Side-chain swaps in a minibinder against YjbR

The target was the YjbR protein from Oryzihumus.

Target sequence: MSPHPRYEPGDPALLVRVRGLLADLPGVEEHFGVGHPQFQVRAKSLAMFMPEHHGVAWDAVWVKATTEVQQDLVARDGQRWFRPPYVGPRGWVGARLTAFDGDADPAWDDLGELLESAWRSVAPKRVIAAHDG

Starting binder sequence: MKKLSKEQREKLKKAKKLYKIRMARLVEKNSKYKEEKEEYKKLLSRLRVDGDYDDIEDQYYLHLYALASELNISKEELEEMVKNA

All structures and binding effects described here were predicted, not measured.

Design 1 applied Tyr61Asp + Ala66Pro to the starting binder, the first parent. Both sites lay in helix 3, where Tyr61 touched target Tyr86 and Ala66 touched target Val34 and Met50. The pair was predicted to enhance affinity and became the parent. Asp61 kept the Tyr86 contact and added a salt bridge to target Arg90, while Pro66 met target Val34, His36 and Met48. Charge pairing or a snugger nonpolar fit could have helped.

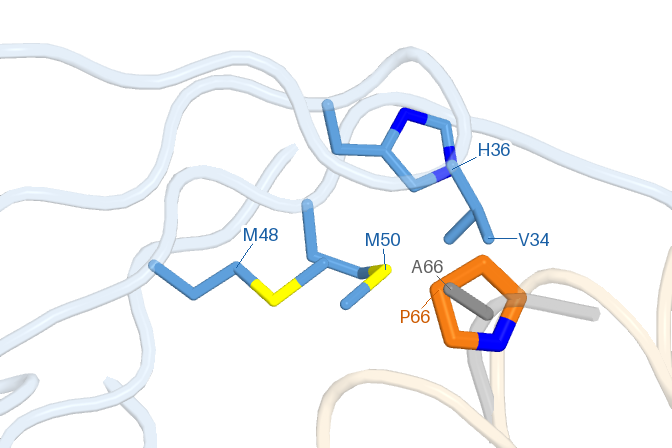
Ala66Pro near target Val34, His36, Met48 and Met50, with the old side chain gray, the new one orange and target residues blue. Here and below, any dashes link polar atoms that lie close in one sampled model; the text goes by what most predictions agree on, which may be fewer bonds.

Design 2 was Leu62Phe + Lys75Phe. Leu62 nestled among target Met48, Trp62, Val87 and Trp92, and Lys75, in helix 4, lay against target Tyr86. With these swaps, the modelled complex seemed far more loosely bound. No reliable pose emerged, though a rigid ring may have fitted poorly in the leucine's pocket.

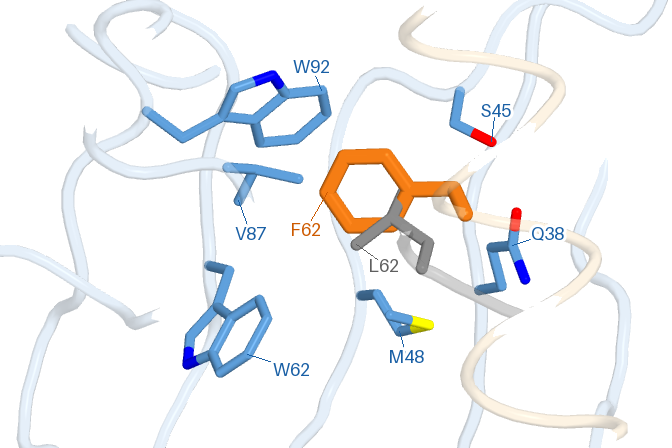
Leu62Phe among target Met48, Trp62, Val87 and Trp92.

Design 3 was Glu57Ala + Leu62Gly + Ser69Ala, all in helix 3. Glu57 contacted target Arg90, Leu62 filled its hydrophobic pocket, and Ser69 grazed target His53 and His54. The prediction was that these swaps greatly weakened binding. Ala57 kept only a backbone hydrogen bond to Arg90, Ala69 brushed His54, and Gly62 hardly reached the target. Emptying the pocket was the likeliest cost.

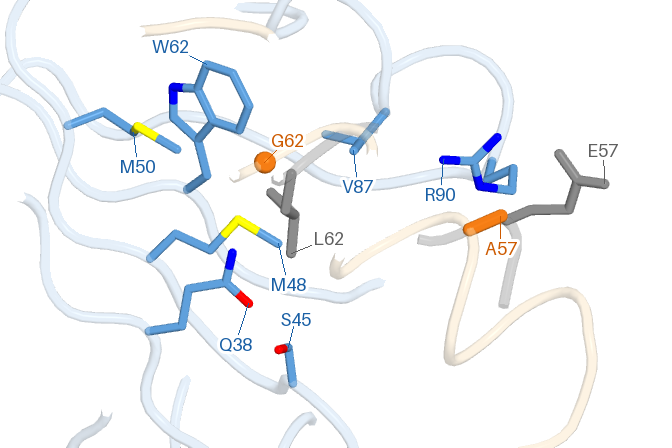
Leu62Gly and Glu57Ala with target Met48, Trp62, Val87 and Arg90.

Design 4 was Asp55Thr + Pro66Trp + Ser74Phe. Asp55, in helix 3, touched target Lys44 and hydrogen-bonded to the backbone of target Ser45. Pro66 met target Val34, His36 and Met48, and loop residue Ser74 skimmed target Tyr86. Binding was expected to be much poorer. The pose was uncertain, leaving crowding by the rings and loss of the acid as possible causes.

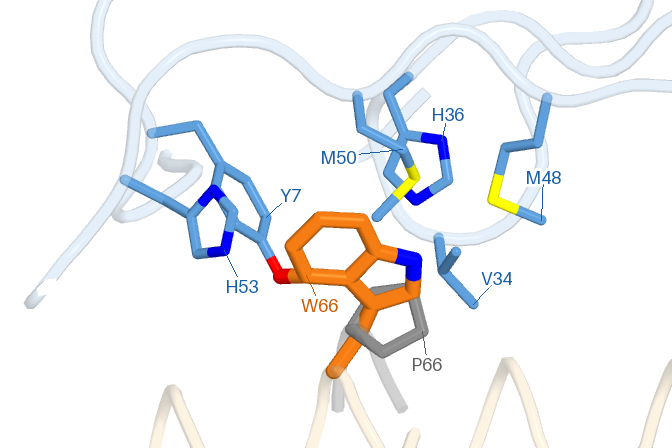
Pro66Trp near target Val34, His36, Met48 and Met50.

Design 5 was Glu28Ile + Gly51Leu + Ser69Thr. Glu28 in helix 1 and Gly51 in a loop had no steady target contacts, and Ser69 grazed target His53 and His54. The computed verdict was impaired binding. Leu51 reached target Ala43 and Lys44, and Thr69 engaged both histidines, but binder Tyr65 lost His53. The loop may have needed glycine, which adopts backbone angles that other residues resist.

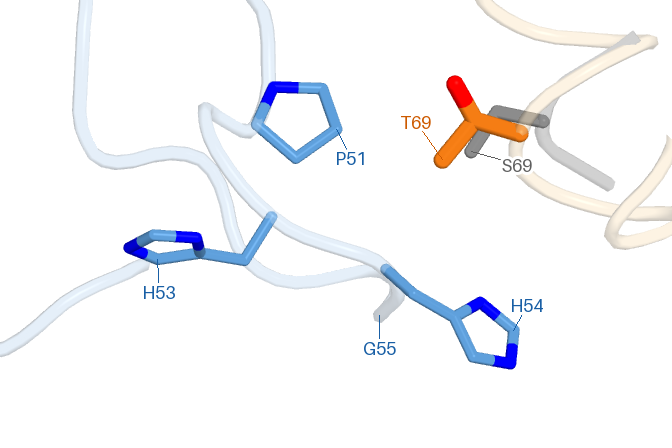
Ser69Thr beside target His53 and His54.

Design 6 was Lys2Ile + Met23Asp + Glu57Leu. Only Glu57 touched the target, resting on Arg90 and hydrogen-bonding to it through the backbone. Introducing these swaps raised predicted affinity, and this design became the parent. Leu57 lay against Arg90 without the hydrogen bond, binder Leu62 regained target Met50, and binder Tyr65 shifted from target His53 to Pro51. Better seating of helix 3 may have helped, although the noncontacting swaps could also have contributed.

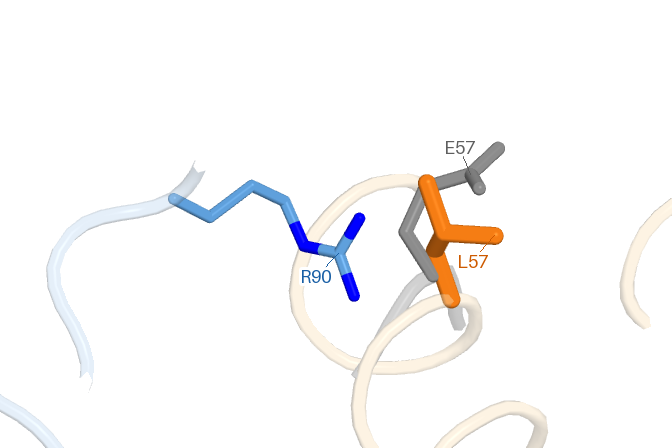
Glu57Leu against target Arg90.

Design 7 was Leu64Ile + Tyr65Met + Ser69Thr, all in helix 3. Leu64 touched target Tyr86, and the Ser69 backbone hydrogen-bonded to target His54. Tyr65 lay among target Met50, Pro51, Trp62, Pro85 and Tyr86, hydrogen-bonding to the backbone of Pro51 and Glu52. The prediction marked this set as strongly affinity-reducing. Ile64 kept its contact, but Thr69 merely brushed target His53, and Met65 retained only Met50, Trp62 and Tyr86. Losing tyrosine's broad ring and hydroxyl probably mattered most.

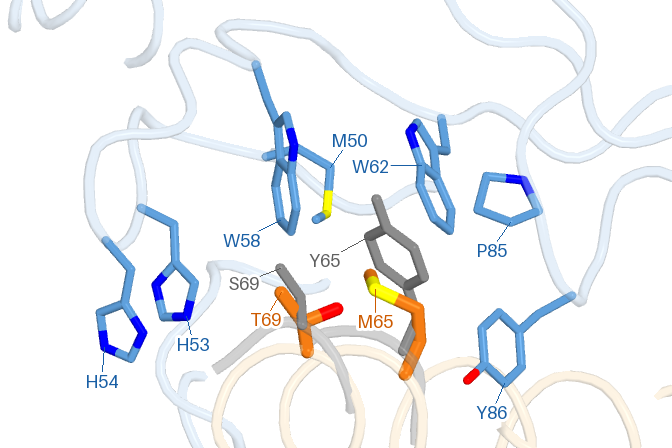
Tyr65Met and Ser69Thr with target Met50, His53, His54, Trp62, Pro85 and Tyr86.

Design 8 was Ile56Val + Ser69Thr. Ile56, in helix 3, had no lasting target contact, and Ser69 had its backbone bond to target His54. The modelled complex seemed more tightly bound, so this became the parent. Thr69 kept that bond and pressed against target His53 and His54, while binder Glu70 gained a backbone bond to His54. The added methyl group plausibly improved packing, a benefit that companion swaps may have masked in designs 5 and 7. Val56 made no contact, but its contribution was not isolated.

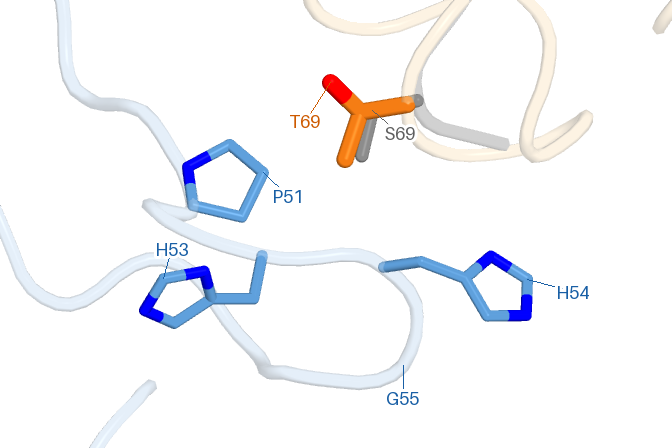
Ser69Thr near target Pro51, His53, His54 and Gly55.

Design 9 was Asp61Val + Leu64Met + Tyr65Leu. All three original residues touched target Tyr86, with Asp61 also paired with target Arg90 and Tyr65 filling its pocket. These swaps were predicted to weaken binding greatly. The pose shifted: Val61 met target Tyr86 and Val87 without a salt bridge, Met64 lost contact, and Leu65 held only target Trp62 and Tyr86. Greasy side chains apparently could not replace the polar anchors.

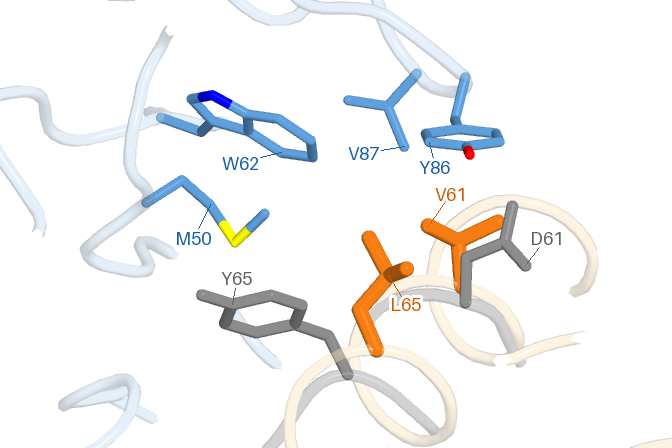
Tyr65Leu and Asp61Val near target Met50, Trp62, Tyr86 and Val87, with the old binder laid onto the new pose.

Design 10 was Leu43Gly + Gly51Met. Leu43, in helix 2, made no steady target contact, and Gly51 skimmed target Lys44. Binding was expected to be poorer. Met51 reached target Ala43, but binder Leu62 lost target Met50 and binder Tyr65 lost target Pro51. Putting glycine into a helix, or taking it from the loop, may have unsettled the fold.

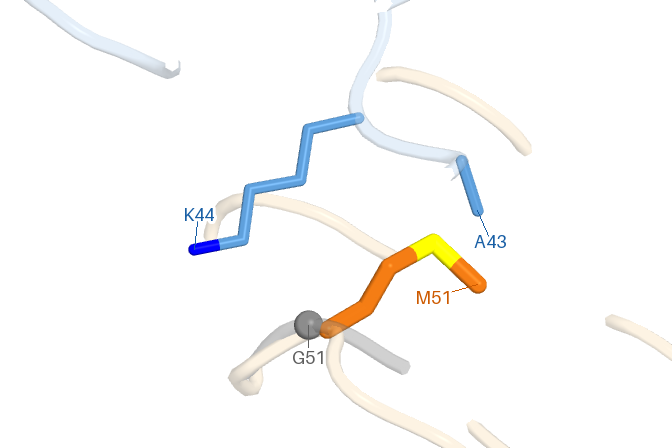
Gly51Met beside target Ala43 and Lys44.

Design 11 was Leu44Ile + Asp55Glu. Leu44, in helix 2, had no regular target contact, while Asp55 leaned on target Lys44. The computed verdict was impairment. Glu55 kept that contact and added a salt bridge to Lys44, so the contacts did not explain the loss.

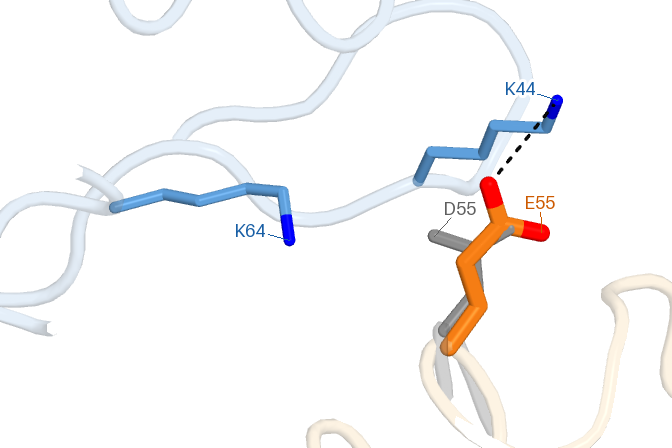
Asp55Glu with target Lys44 and Lys64.

Design 12 was Leu57His + Gln59Ile + Leu62Gln, all in helix 3. Leu57 touched target Arg90, Gln59 hydrogen-bonded to the backbone of target Ala43, and Leu62 occupied its pocket. Introducing these swaps sharply lowered predicted affinity. No dependable pose was found. Glutamine probably suited the nonpolar pocket badly, and isoleucine's side chain could not hydrogen-bond.

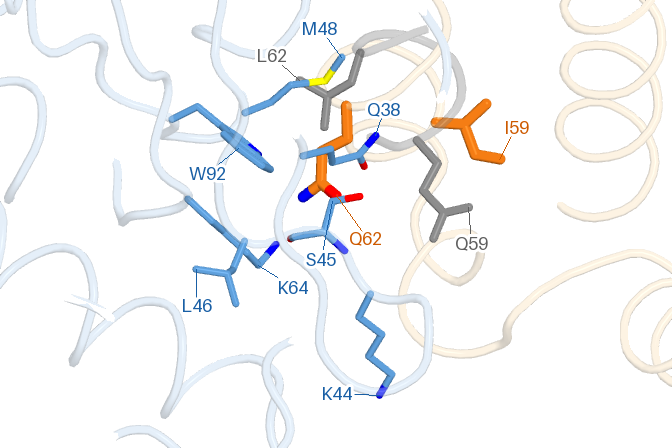
Leu62Gln and Gln59Ile near target Gln38, Ser45, Met48 and Trp92, with the variant laid onto the earlier design's pose.

Design 13 was Gly51Met + Asn72Gly, both in loops. Gly51 grazed target Lys44, and Asn72 rested on target His54. The pair was predicted to reduce affinity. Met51 only brushed target Ala43, Gly72 scarcely reached His54, and binder Thr69 lost target His53. Thinner packing on the histidines or another loss of the loop glycine could have been responsible.

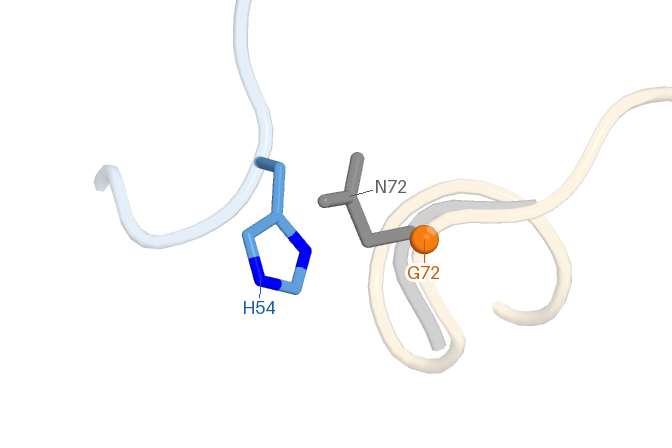
Asn72Gly beside target His54.

Design 14 was Glu10Lys + Lys11Val, in helix 1. Glu10 had no steady target contact, and Lys11 touched target Val34. The modelled complex seemed more loosely bound. Val11 still touched Val34 and Lys10 stayed clear, so the contacts offered no explanation, although valine generally favors helices less than lysine does.

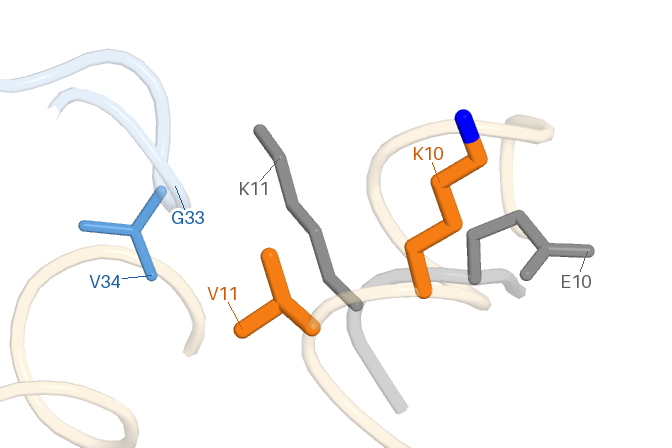
Lys11Val and Glu10Lys near target Gly33 and Val34.

Design 15 was Asp55Ile + Lys75Gly. Asp55 lay against target Lys44, and Lys75 against target Tyr86. The prediction was that these swaps greatly weakened binding. Without a trustworthy pose, the cause was unclear, but the pair removed both an acid beside a target lysine and a long side chain covering an aromatic ring.

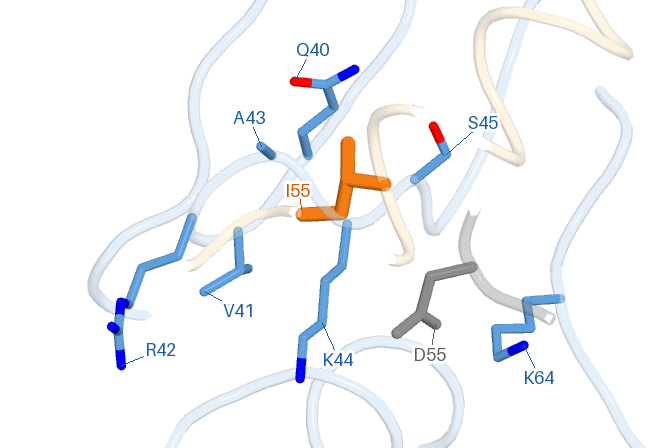
Asp55Ile near target Lys44, Ser45 and Lys64, with the variant laid onto the earlier design's pose.

Design 16 was Glu7Lys + Gln59Asn. Glu7, in helix 1, made no lasting target contact, and Gln59 bonded to the backbone of target Ala43. Binding was expected to be comparable, and the parent stayed. Asn59 kept that bond and added one to target Ser45, while binder Asp55 paired with target Lys64. The shorter amide seemed able to do the same job.

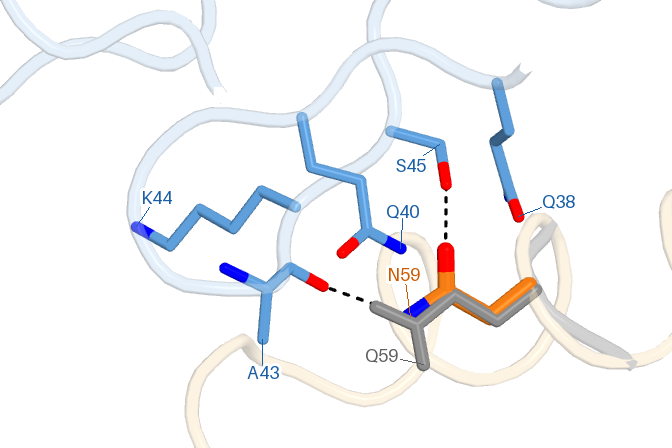
Gln59Asn near target Ala43, Lys44 and Ser45.

Design 17 was Tyr65Phe + Asn72Gln + Ser74Met. Tyr65 filled its pocket and bonded to the backbone of target Pro51 and Glu52, Asn72 touched target His54, and Ser74 skimmed target Tyr86. The computed verdict was severe impairment, with no reliable pose. Phenylalanine lacked the hydrogen-bonding hydroxyl, a plausible cause, but the loop swaps were equally open to suspicion.

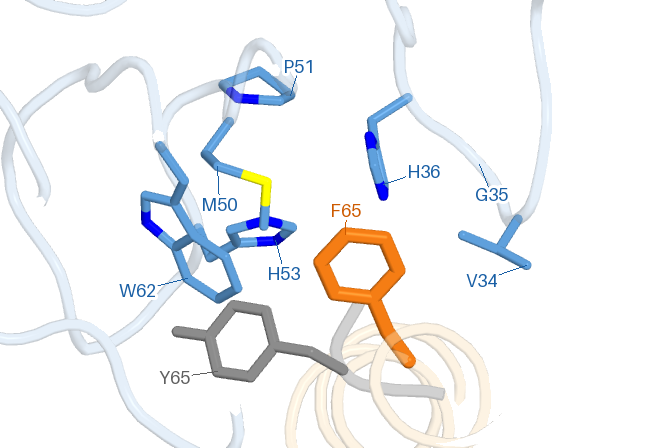
Tyr65Phe near target Met50, Pro51, His53 and Trp62.

Design 18 was Asn72His + Ser74Trp, at the same loop sites facing target His54 and Tyr86. Introducing the pair sharply lowered predicted affinity. His72 touched and hydrogen-bonded to His54, while Trp74 hardly met Tyr86. Binder Leu62 lost target Met50, and binder Tyr65 traded target Pro51 for His53. The bulkier loop may have disturbed helix 3, though similar contacts in design 1 made this an incomplete explanation.

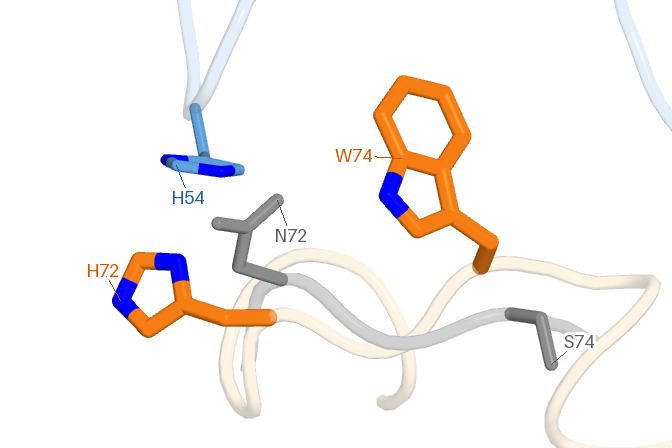
Asn72His and Ser74Trp with target His54.

Design 19 was Lys14Val + Glu70Ser + Lys75Glu. Lys14, in helix 1, grazed target Gly33, the Glu70 backbone bonded to target His54, and Lys75 lay on target Tyr86. The prediction marked this set as strongly affinity-reducing. The binder could not be placed reliably, but glutamate may have been a poor substitute for lysine against the aromatic ring.

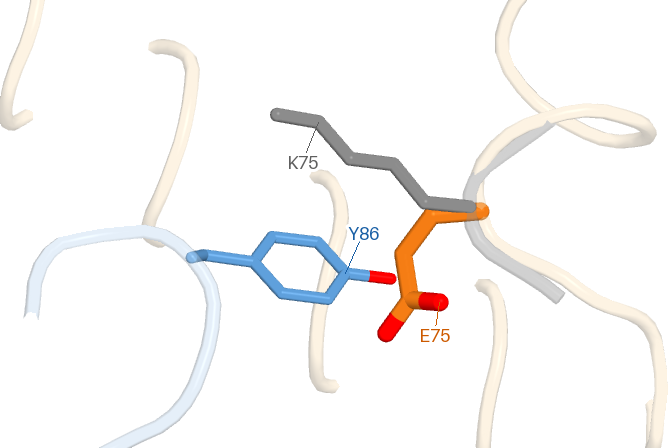
Lys75Glu beside target Tyr86, with the variant laid onto the earlier design's pose.

The best overall was design 8, carrying Lys2Ile + Met23Asp + Ile56Val + Glu57Leu + Tyr61Asp + Ala66Pro + Ser69Thr. It was predicted to bind far better than the starting binder, with a confidently modelled interface.

Final binder sequence: MIKLSKEQREKLKKAKKLYKIRDARLVEKNSKYKEEKEEYKKLLSRLRVDGDYDDVLDQYDLHLYPLATELNISKEELEEMVKNA

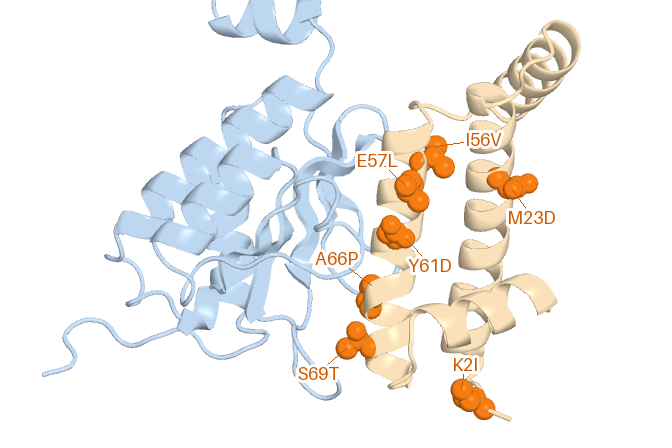
The whole final complex, with the target pale blue, the binder pale orange and side chains that differ from the start as orange spheres.

The predictions favored an interface carried by binder helix 3, although every design combined swaps, so each preference remained an inference. At its center, they favored leucine at 62 among target Met48, Met50, Trp62, Val87 and Trp92, and tyrosine at 65, with its ring enclosed and its hydroxyl reaching the target backbone. Target Arg90 was met by Leu57 and by acids at 58 and 61. Asp58, never varied, also bonded to target Lys64 and Trp92.

Around this core, the predictions favored aspartate at 55, an amide at 59 and compact proline at 66. Thr69 and Asn72 suited target His53 and His54, while Leu64 and Lys75 covered target Tyr86. The predictions argued against replacing Leu62, Tyr65, Asp55 or Lys75, giving up the loop glycine at 51, or adding bulk at 66 or 74, and extra contacts alone did not reliably improve predicted binding.